Student: The target is a bacterial toxin 35 domain-containing protein from Bacillota, possibly just one domain of it: MYQQSVNDSDEDKPEDDSKETNKTLLLEQSQIYKELDNLSSNKIKHIIEGSKGSDHQWKKLVPNKNWNDIQRIIAEVMETGGDVPYKNTASKVKIINDELVQVVYAKMPNGRIRIGDAWVK

The starting design is a 66-residue minibinder: QLTLRTVQNLVEFYSGPDASPEEKREYAKLARRLYEQLKDKPLTEVEVADIVEAAVDELMGELDAQ

Predicted starting complex, target first:
Amino acid sequence: MYQQSVNDSDEDKPEDDSKETNKTLLLEQSQIYKELDNLSSNKIKHIIEGSKGSDHQWKKLVPNKNWNDIQRIIAEVMETGGDVPYKNTASKVKIINDELVQVVYAKMPNGRIRIGDAWVK
Amino acid sequence: QLTLRTVQNLVEFYSGPDASPEEKREYAKLARRLYEQLKDKPLTEVEVADIVEAAVDELMGELDAQ
């Protein structure tokens, strides 16, 4: 039996003993990144900047408003945030670095999760 | 089967919840136009949602550019 651990040395190893829970979390996070990558450029700009009626305040957590960093926060909130209903759909909320982040989403009939919007309160 | 409320809910979902009053008026006009265009077509819920998303994304870009 060859167990390779890759001797390697370095690394942050994942938590193998919780593999069922960790694998489900990783698959959900990967699906959220696929949905974030499918957003149009107009939608990405809206998430980052907000609308004329409301600034989304991402600079409180991401001073340069870099989308890759905002995506990571959105994915973290979707993976581990608390469930809060939002109007006629759903949201996840989480406090990150003392700021409340909310991500609005819907589950479509085909099972796909669509991200509607996200902001820092 | 398709109702105006369903289209309105999709438009609000895709446009974001915090649009200004003037933006909300433009999204409301879009929702009515989409409903009239789609209500008699044999579309699935997913097809309707995709059509609405694309239309909202286009209007969102126009509103942001003024």
């Amino acid at each position: 039996m060859y167990q390779q651990s890759v001797n390697d040395s370095d690394e942050d190893k994942p938590e193998d003993d919780s593999k069922e829970t960790n694998k489900t979390l990783l698959l959900e996070q990967s699906q959220i990144y696929k949905e974030l990558d499918n957003l149009s450029s107009n939608k990405i700009k809206h998430i980052i900047e907000g609308s004329k009626g409301s600034d989304h305040q991402w600079k409180k957590l991401v001073p340069n408003k870099n989308w890759n960093d905002i995506q990571r926060i959105i994915a973290e909130v979707m993976e581990t945030g608390g469930d809060v209903p939002y109007k006629n759909t759903a949201s996840k909320v989480k406090i990150i670095n003392d700021e409340l982040v909310q991500v609005v989403y819907a589950k479509m009939p085909n099972g796909r999760i669509r991200i509607g919007d996200a902001w820092v309160k | 089967q398709l109702t105006l409320r369903t289209v309105q809910n999709l438009v609000e979902f895709y446009s974001g919840p915090d649009a200004s009053p003037e933006e909300k008026r433009e999204y409301a006009k879009l929702a009515r136009r989409l409903y009239e265009q789609l209500k008699d077509k044999p579309l699935t819920e997913v097809e309707v949602a995709d059509i609405v998303e694309a239309a909202v994304d286009e209007l969102m870009g126009e509103l942001d550019a003024q």

Where do they meet?

Tutor: The binder's first and third helices, and the loop after the first, face target strands carrying V104 to A106 and R114 to D117, a target helix carrying N42, K43 and H46, and nearby loops. All structures and effects here come from computed models of the interface, not from measurement.

Student: The first round substitutes G16R in the binder's loop, where glycine only grazes target H46 and D117. What happens?

Tutor: The modelled interface deteriorates sharply, and no reliable binding arrangement emerges. Arginine may be too large here, or the loop may need glycine's backbone freedom.

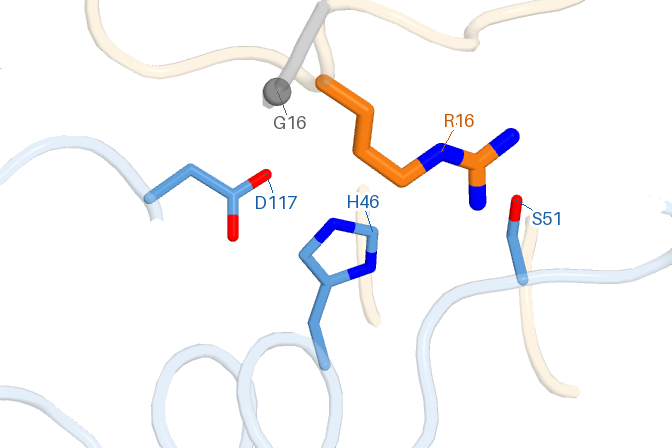
G16R beside target H46, S51 and D117, with the old side chain gray, the new one orange and target residues blue. Dashes in these pictures mark polar contacts in a single prediction; the description keeps to bonds found in a majority of the models.

Student: What about D50P? That aspartate in helix 3 forms a salt bridge with target R114.

Tutor: It is predicted to be strongly deleterious. Proline keeps no consistent contact, and binder E45 loses its packing on target P109. Removing the charge probably matters, and proline may also distort the helix.

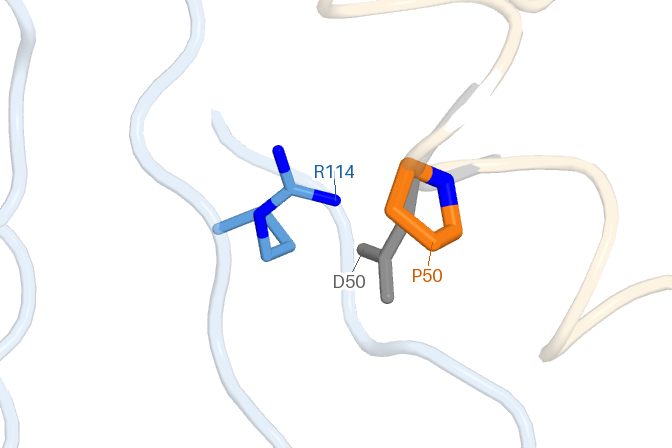
D50P with target R114.

Student: Further along helix 3, D57 rests against target S40, hydrogen-bonds to it, and makes a backbone hydrogen bond with target N42. How does D57Q fare?

Tutor: Predicted affinity falls steeply, leaving the binder's placement uncertain. A short, charged side chain may fit beside that serine in a way the longer, neutral glutamine cannot.

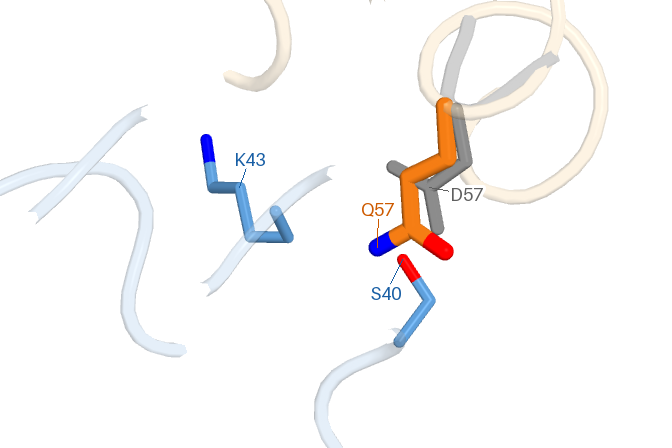
D57Q with target S40 and K43.

Student: Back at the glycine near target H46 and D117, what does G16Y do?

Tutor: It is expected to hurt badly. Tyrosine lies against H46, but the binder shifts, and its F13 loses target V104, Y105 and G116 while gaining M108. Two different large residues fare poorly here, suggesting limited room or a loop shape that needs glycine.

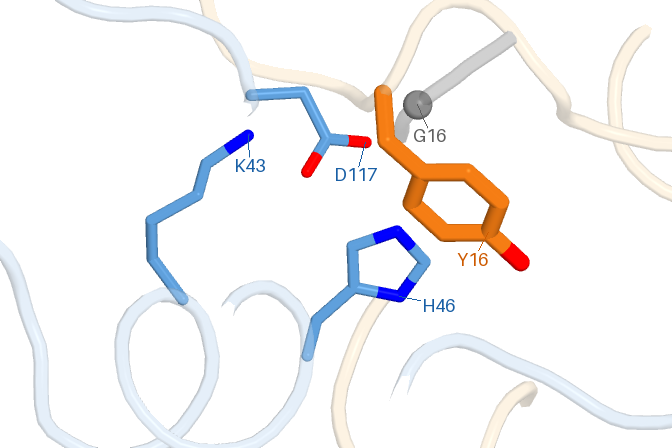
G16Y with target K43, H46 and D117.

Student: In the same loop, A19 just brushes target S51. And A19I?

Tutor: The modelled interface deteriorates. Isoleucine finds no lasting partner, so it may add greasy bulk to a polar region for no return.

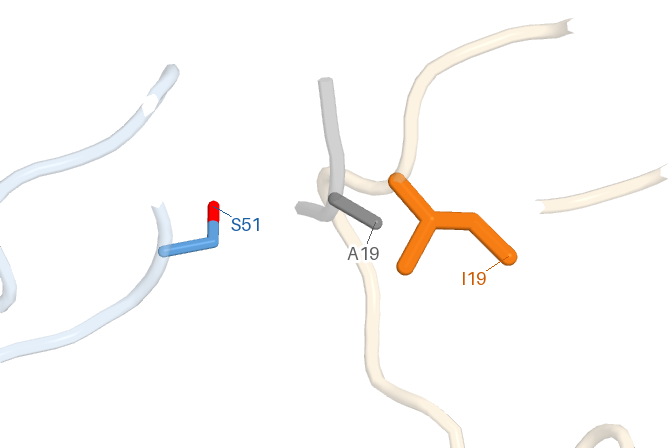
A19I with target S51.

Student: Next is E23Q in helix 2, where glutamate makes only glancing contact with target S51 and K52.

Tutor: Predicted affinity rises. Glutamine hydrogen-bonds to S51, and binder D18 gains a hydrogen bond to target H46. The amide can donate as well as accept hydrogen bonds, which may suit this loop. E23Q enters the working design.

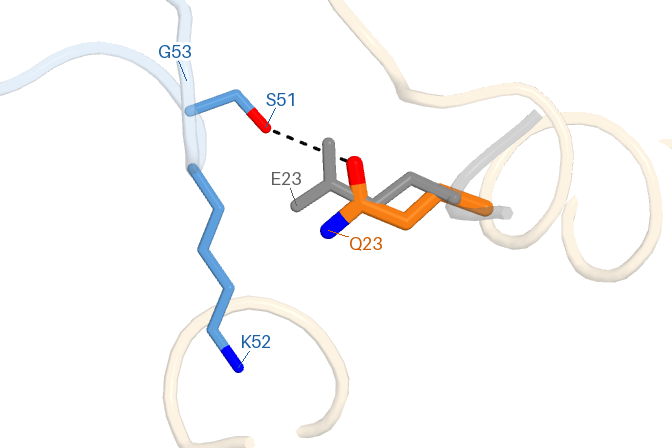
E23Q with target S51, K52 and G53.

Student: In helix 1, Y14 has a backbone hydrogen bond with target K43. What comes of Y14E?

Tutor: That is predicted to be deleterious. Glutamate keeps the bond and adds salt bridges to target K43 and R114, but binder P17 loses target Y86 and D117, and binder D18 loses H46. The new charge pairs may not make up for the missing ring and the disturbed loop. The working design keeps tyrosine.

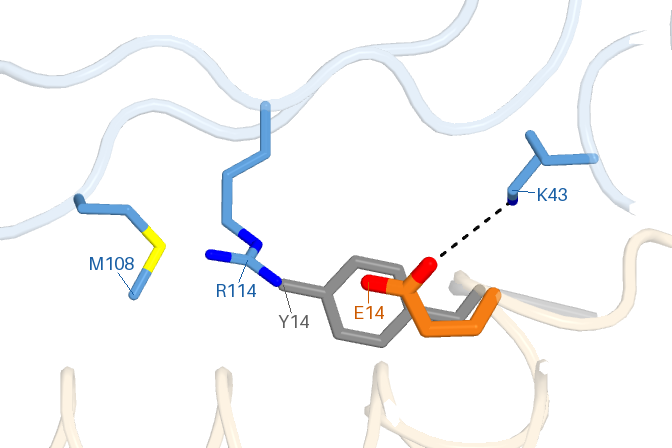
Y14E with target K43, M108 and R114.

Student: Near the end of helix 3, D64 lightly touches target H46, S51 and K52. How about D64H?

Tutor: Predicted affinity drops a long way. Histidine only skims target N42, K45 and H46, while binder F13 loses target T89 and binder D18 loses H46. Negative charge may be useful near these lysines, though such faint contacts hardly explain so large an effect.

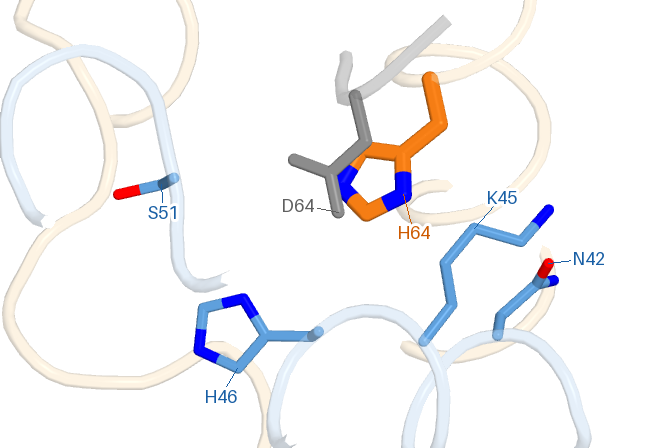
D64H with target N42, K45, H46 and S51.

Student: Binder V46, in helix 3, sits against target N110. What does V46D bring?

Tutor: The modelled interface improves. Aspartate forms a salt bridge and a backbone hydrogen bond with target R114. Binder Y14 now hydrogen-bonds to that arginine too, and binder A49 packs against it, although the loop gives up contacts with target Y86, D117 and H46. Surrounding R114 with complementary partners probably outweighs those losses. The working design now carries E23Q and V46D.

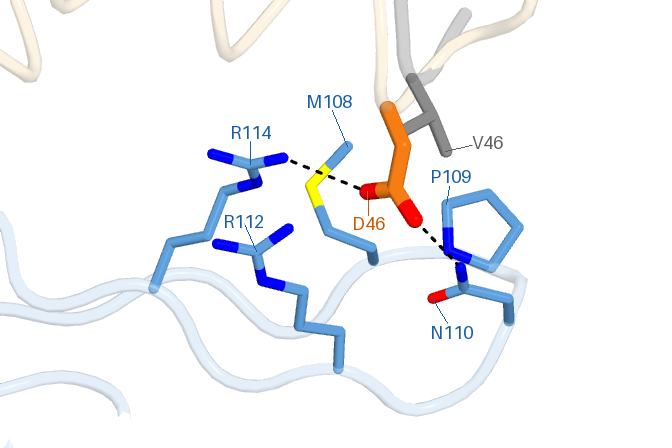
V46D with target M108, P109, N110, R112 and R114.

Student: A19 still makes only a light contact with target S51. What is predicted for A19V?

Tutor: It is expected to hurt. Valine has no stable contact, and binder D18 loses a hydrogen bond to target H56. Valine and isoleucine both branch close to the backbone, which may constrain the loop unfavorably.

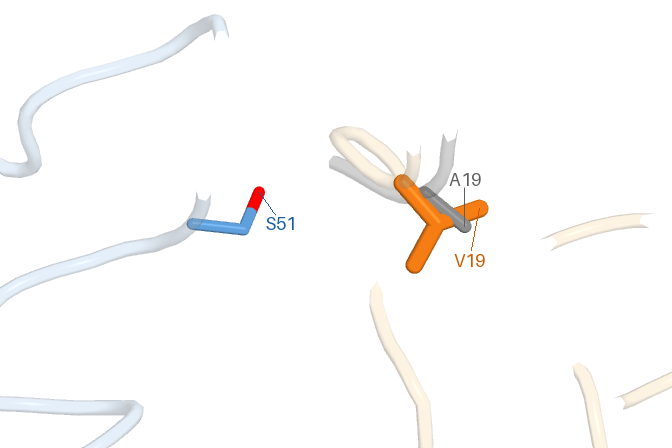
A19V with target S51.

Student: The binder's last residue, Q66, is just within reach of target K52. And Q66M?

Tutor: It is predicted to be neutral. Methionine makes no persistent contact, so this end probably contributes little. The working design retains glutamine.

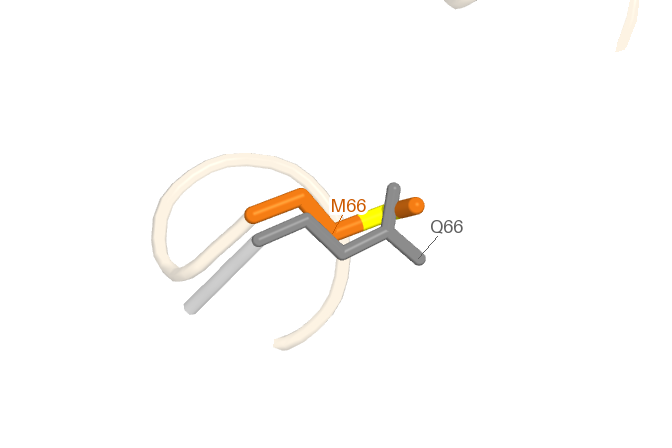
Q66M, with no target residue close enough to be drawn.

Student: In helix 3, E45 leans on target P109. How does E45V turn out?

Tutor: Predicted affinity falls. Valine leaves P109 and only grazes target M108. It is probably too short to replace glutamate's packing, and it is also less suited to a helix.

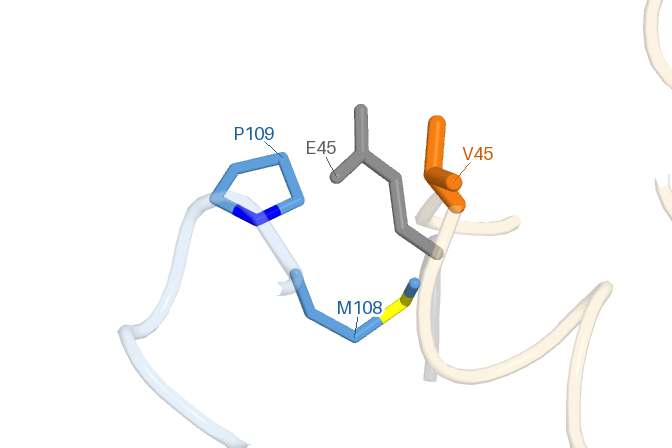
E45V with target M108 and P109.

Student: F13, in helix 1, nestles against target T89, V104, Y105, A106, R114, I115 and G116. What about F13I?

Tutor: The modelled interface deteriorates greatly. Isoleucine still reaches T89, V104, A106 and G116, but loses the others, and binder D50 loses a salt bridge with target R112. Hydrophobicity alone seems insufficient, as a branched chain cannot cover the strands like a broad, flat ring.

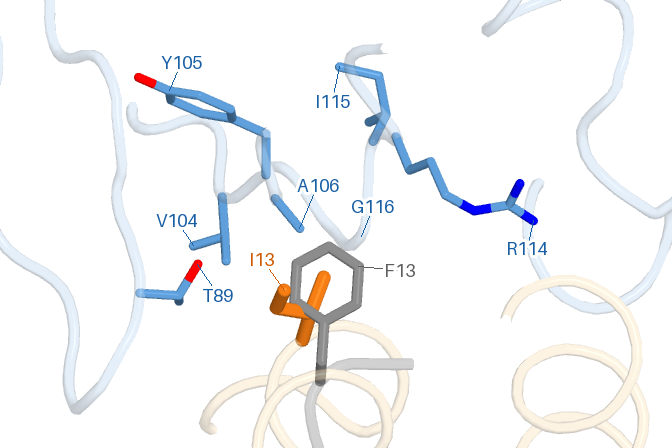
F13I with target T89, V104, Y105, A106, R114, I115 and G116.

Student: And F13H, replacing the same phenylalanine on that patch?

Tutor: It is expected to hurt severely. Histidine keeps most of the packing and hydrogen-bonds to the backbone of target R114 and G116, but binder D18 loses its bond to target H56. Burying a smaller, polar ring probably costs more than the new bonds repay. Together, the two substitutions suggest a need for both aromatic shape and hydrophobicity.

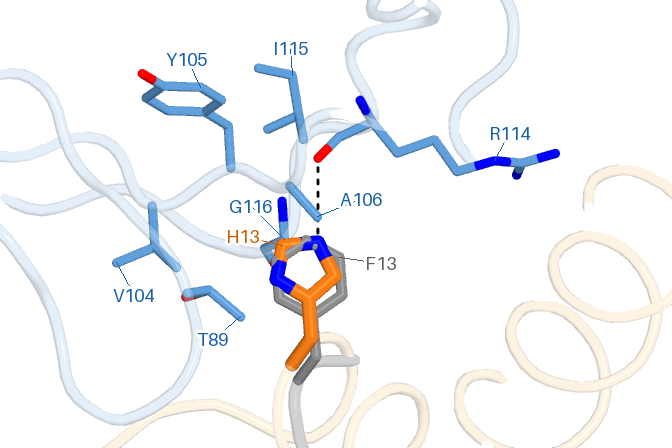
F13H with target T89, V104, Y105, A106, R114, I115 and G116.

Student: Binder D46 has its salt bridge and backbone hydrogen bond with target R114. What follows from D46Q?

Tutor: A large fall in predicted affinity. Glutamine hydrogen-bonds to target N110 and R112 instead of engaging R114. Neutral hydrogen bonds apparently cannot replace the charge pair.

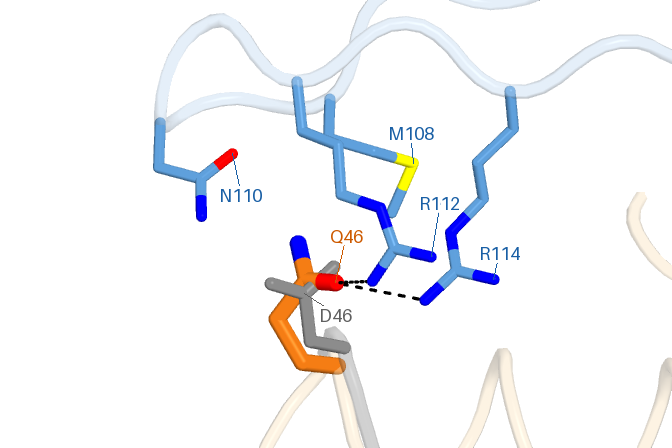
D46Q with target M108, N110, R112 and R114.

Student: In the working design, D50 forms salt bridges with both target R112 and R114. What does D50I do?

Tutor: It is predicted to be highly deleterious. Isoleucine holds no regular contact, and binder Y14 and D46 also lose their bonds to R114. Since isoleucine and proline both fare badly, the missing carboxylate is the likely common cause, and D50 may help position R114 for its other partners.

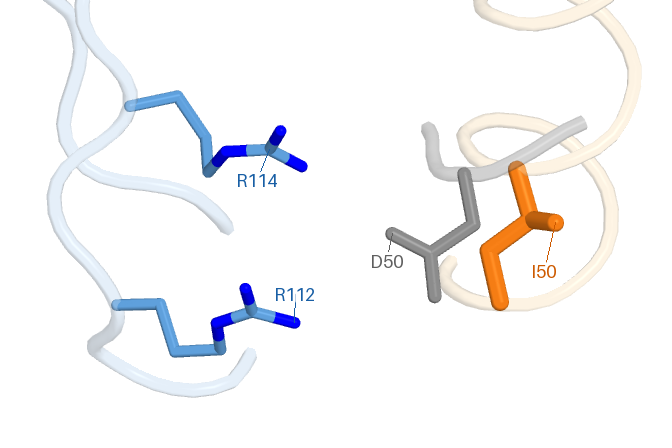
D50I with target R112 and R114.

Student: M60, in helix 3, lies against target H46. How does M60T compare?

Tutor: The modelled interface deteriorates substantially. Threonine still packs against H46, so the contacts do not explain the result. Methionine's longer, flexible side chain may cover the surface better or support the helix.

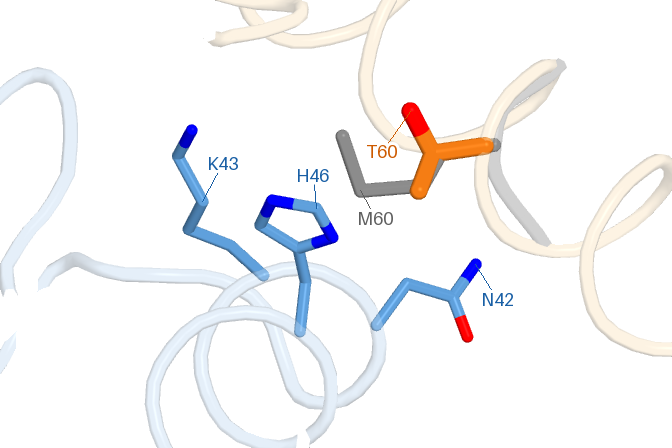
M60T with target N42, K43 and H46.

Student: What about D46Y, at the binder aspartate paired with target R114?

Tutor: Predicted affinity falls sharply. Tyrosine packs against target M108 and N110 and hydrogen-bonds to N110, but the salt bridge is gone, and binder A49 loses R114. Aspartate outperforms valine, glutamine and tyrosine here, which points to a preference for negative charge.

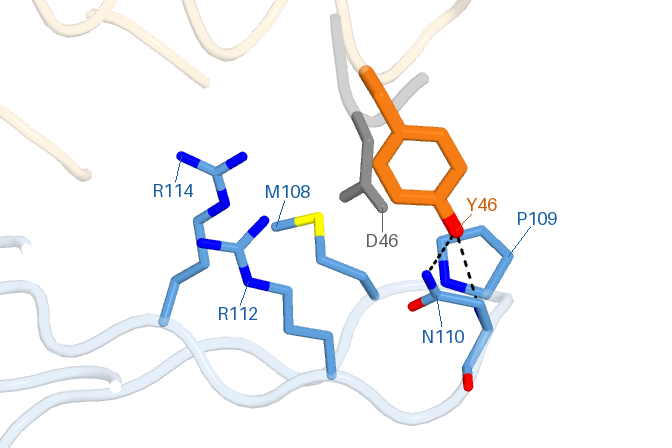
D46Y with target M108, P109, N110, R112 and R114.

Student: Which design comes out best overall?

Tutor: The one carrying E23Q and V46D, whose interface is confidently modelled and predicted to be far better than the start: QLTLRTVQNLVEFYSGPDASPEQKREYAKLARRLYEQLKDKPLTEDEVADIVEAAVDELMGELDAQ

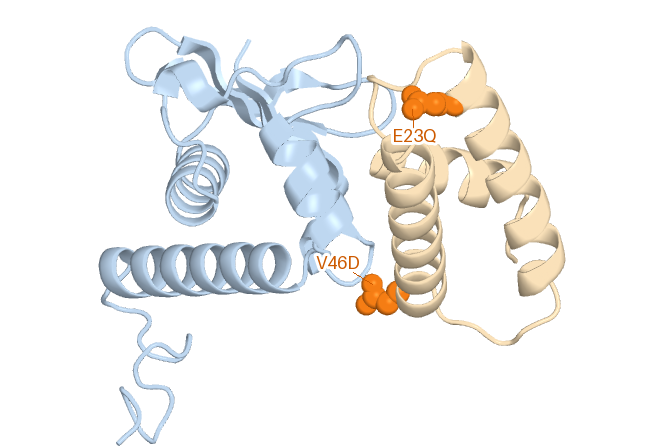
The whole final complex, with the target pale blue, the binder pale orange and the side chains that differ from the start as orange spheres.

Student: So what does this target want from a binder?

Tutor: The predictions favor two anchors. One is a hydrophobic aromatic ring, binder F13, spread over the target strands around V104 to A106 and R114 to G116. The other is an acidic cluster on helix 3: binder D46, D50 and E53 pair with target R114, D50 also reaches target R112, and binder Y14 and A49 close around R114.

Around those anchors, they favor the binder's short acid D57 beside target S40, long side chains at E45 and M60 against target P109 and H46, and aspartate over histidine at binder position 64. Glutamine is preferred to glutamate at binder position 23, although its bond to target S51 is not a steady feature of the final model. Binder N9, P17 and D18 contact target N88, W119 and the S51 to H56 loop respectively, but like E53 they are never varied, so their importance is untested.

The predictions argue against bulk at binder G16, branched residues at binder A19, a smaller or more polar replacement for F13, and removing the acids around the target's arginines. Extra contacts alone are no guarantee: Y14E, F13H and D46Y all make new bonds, yet each lowers predicted affinity.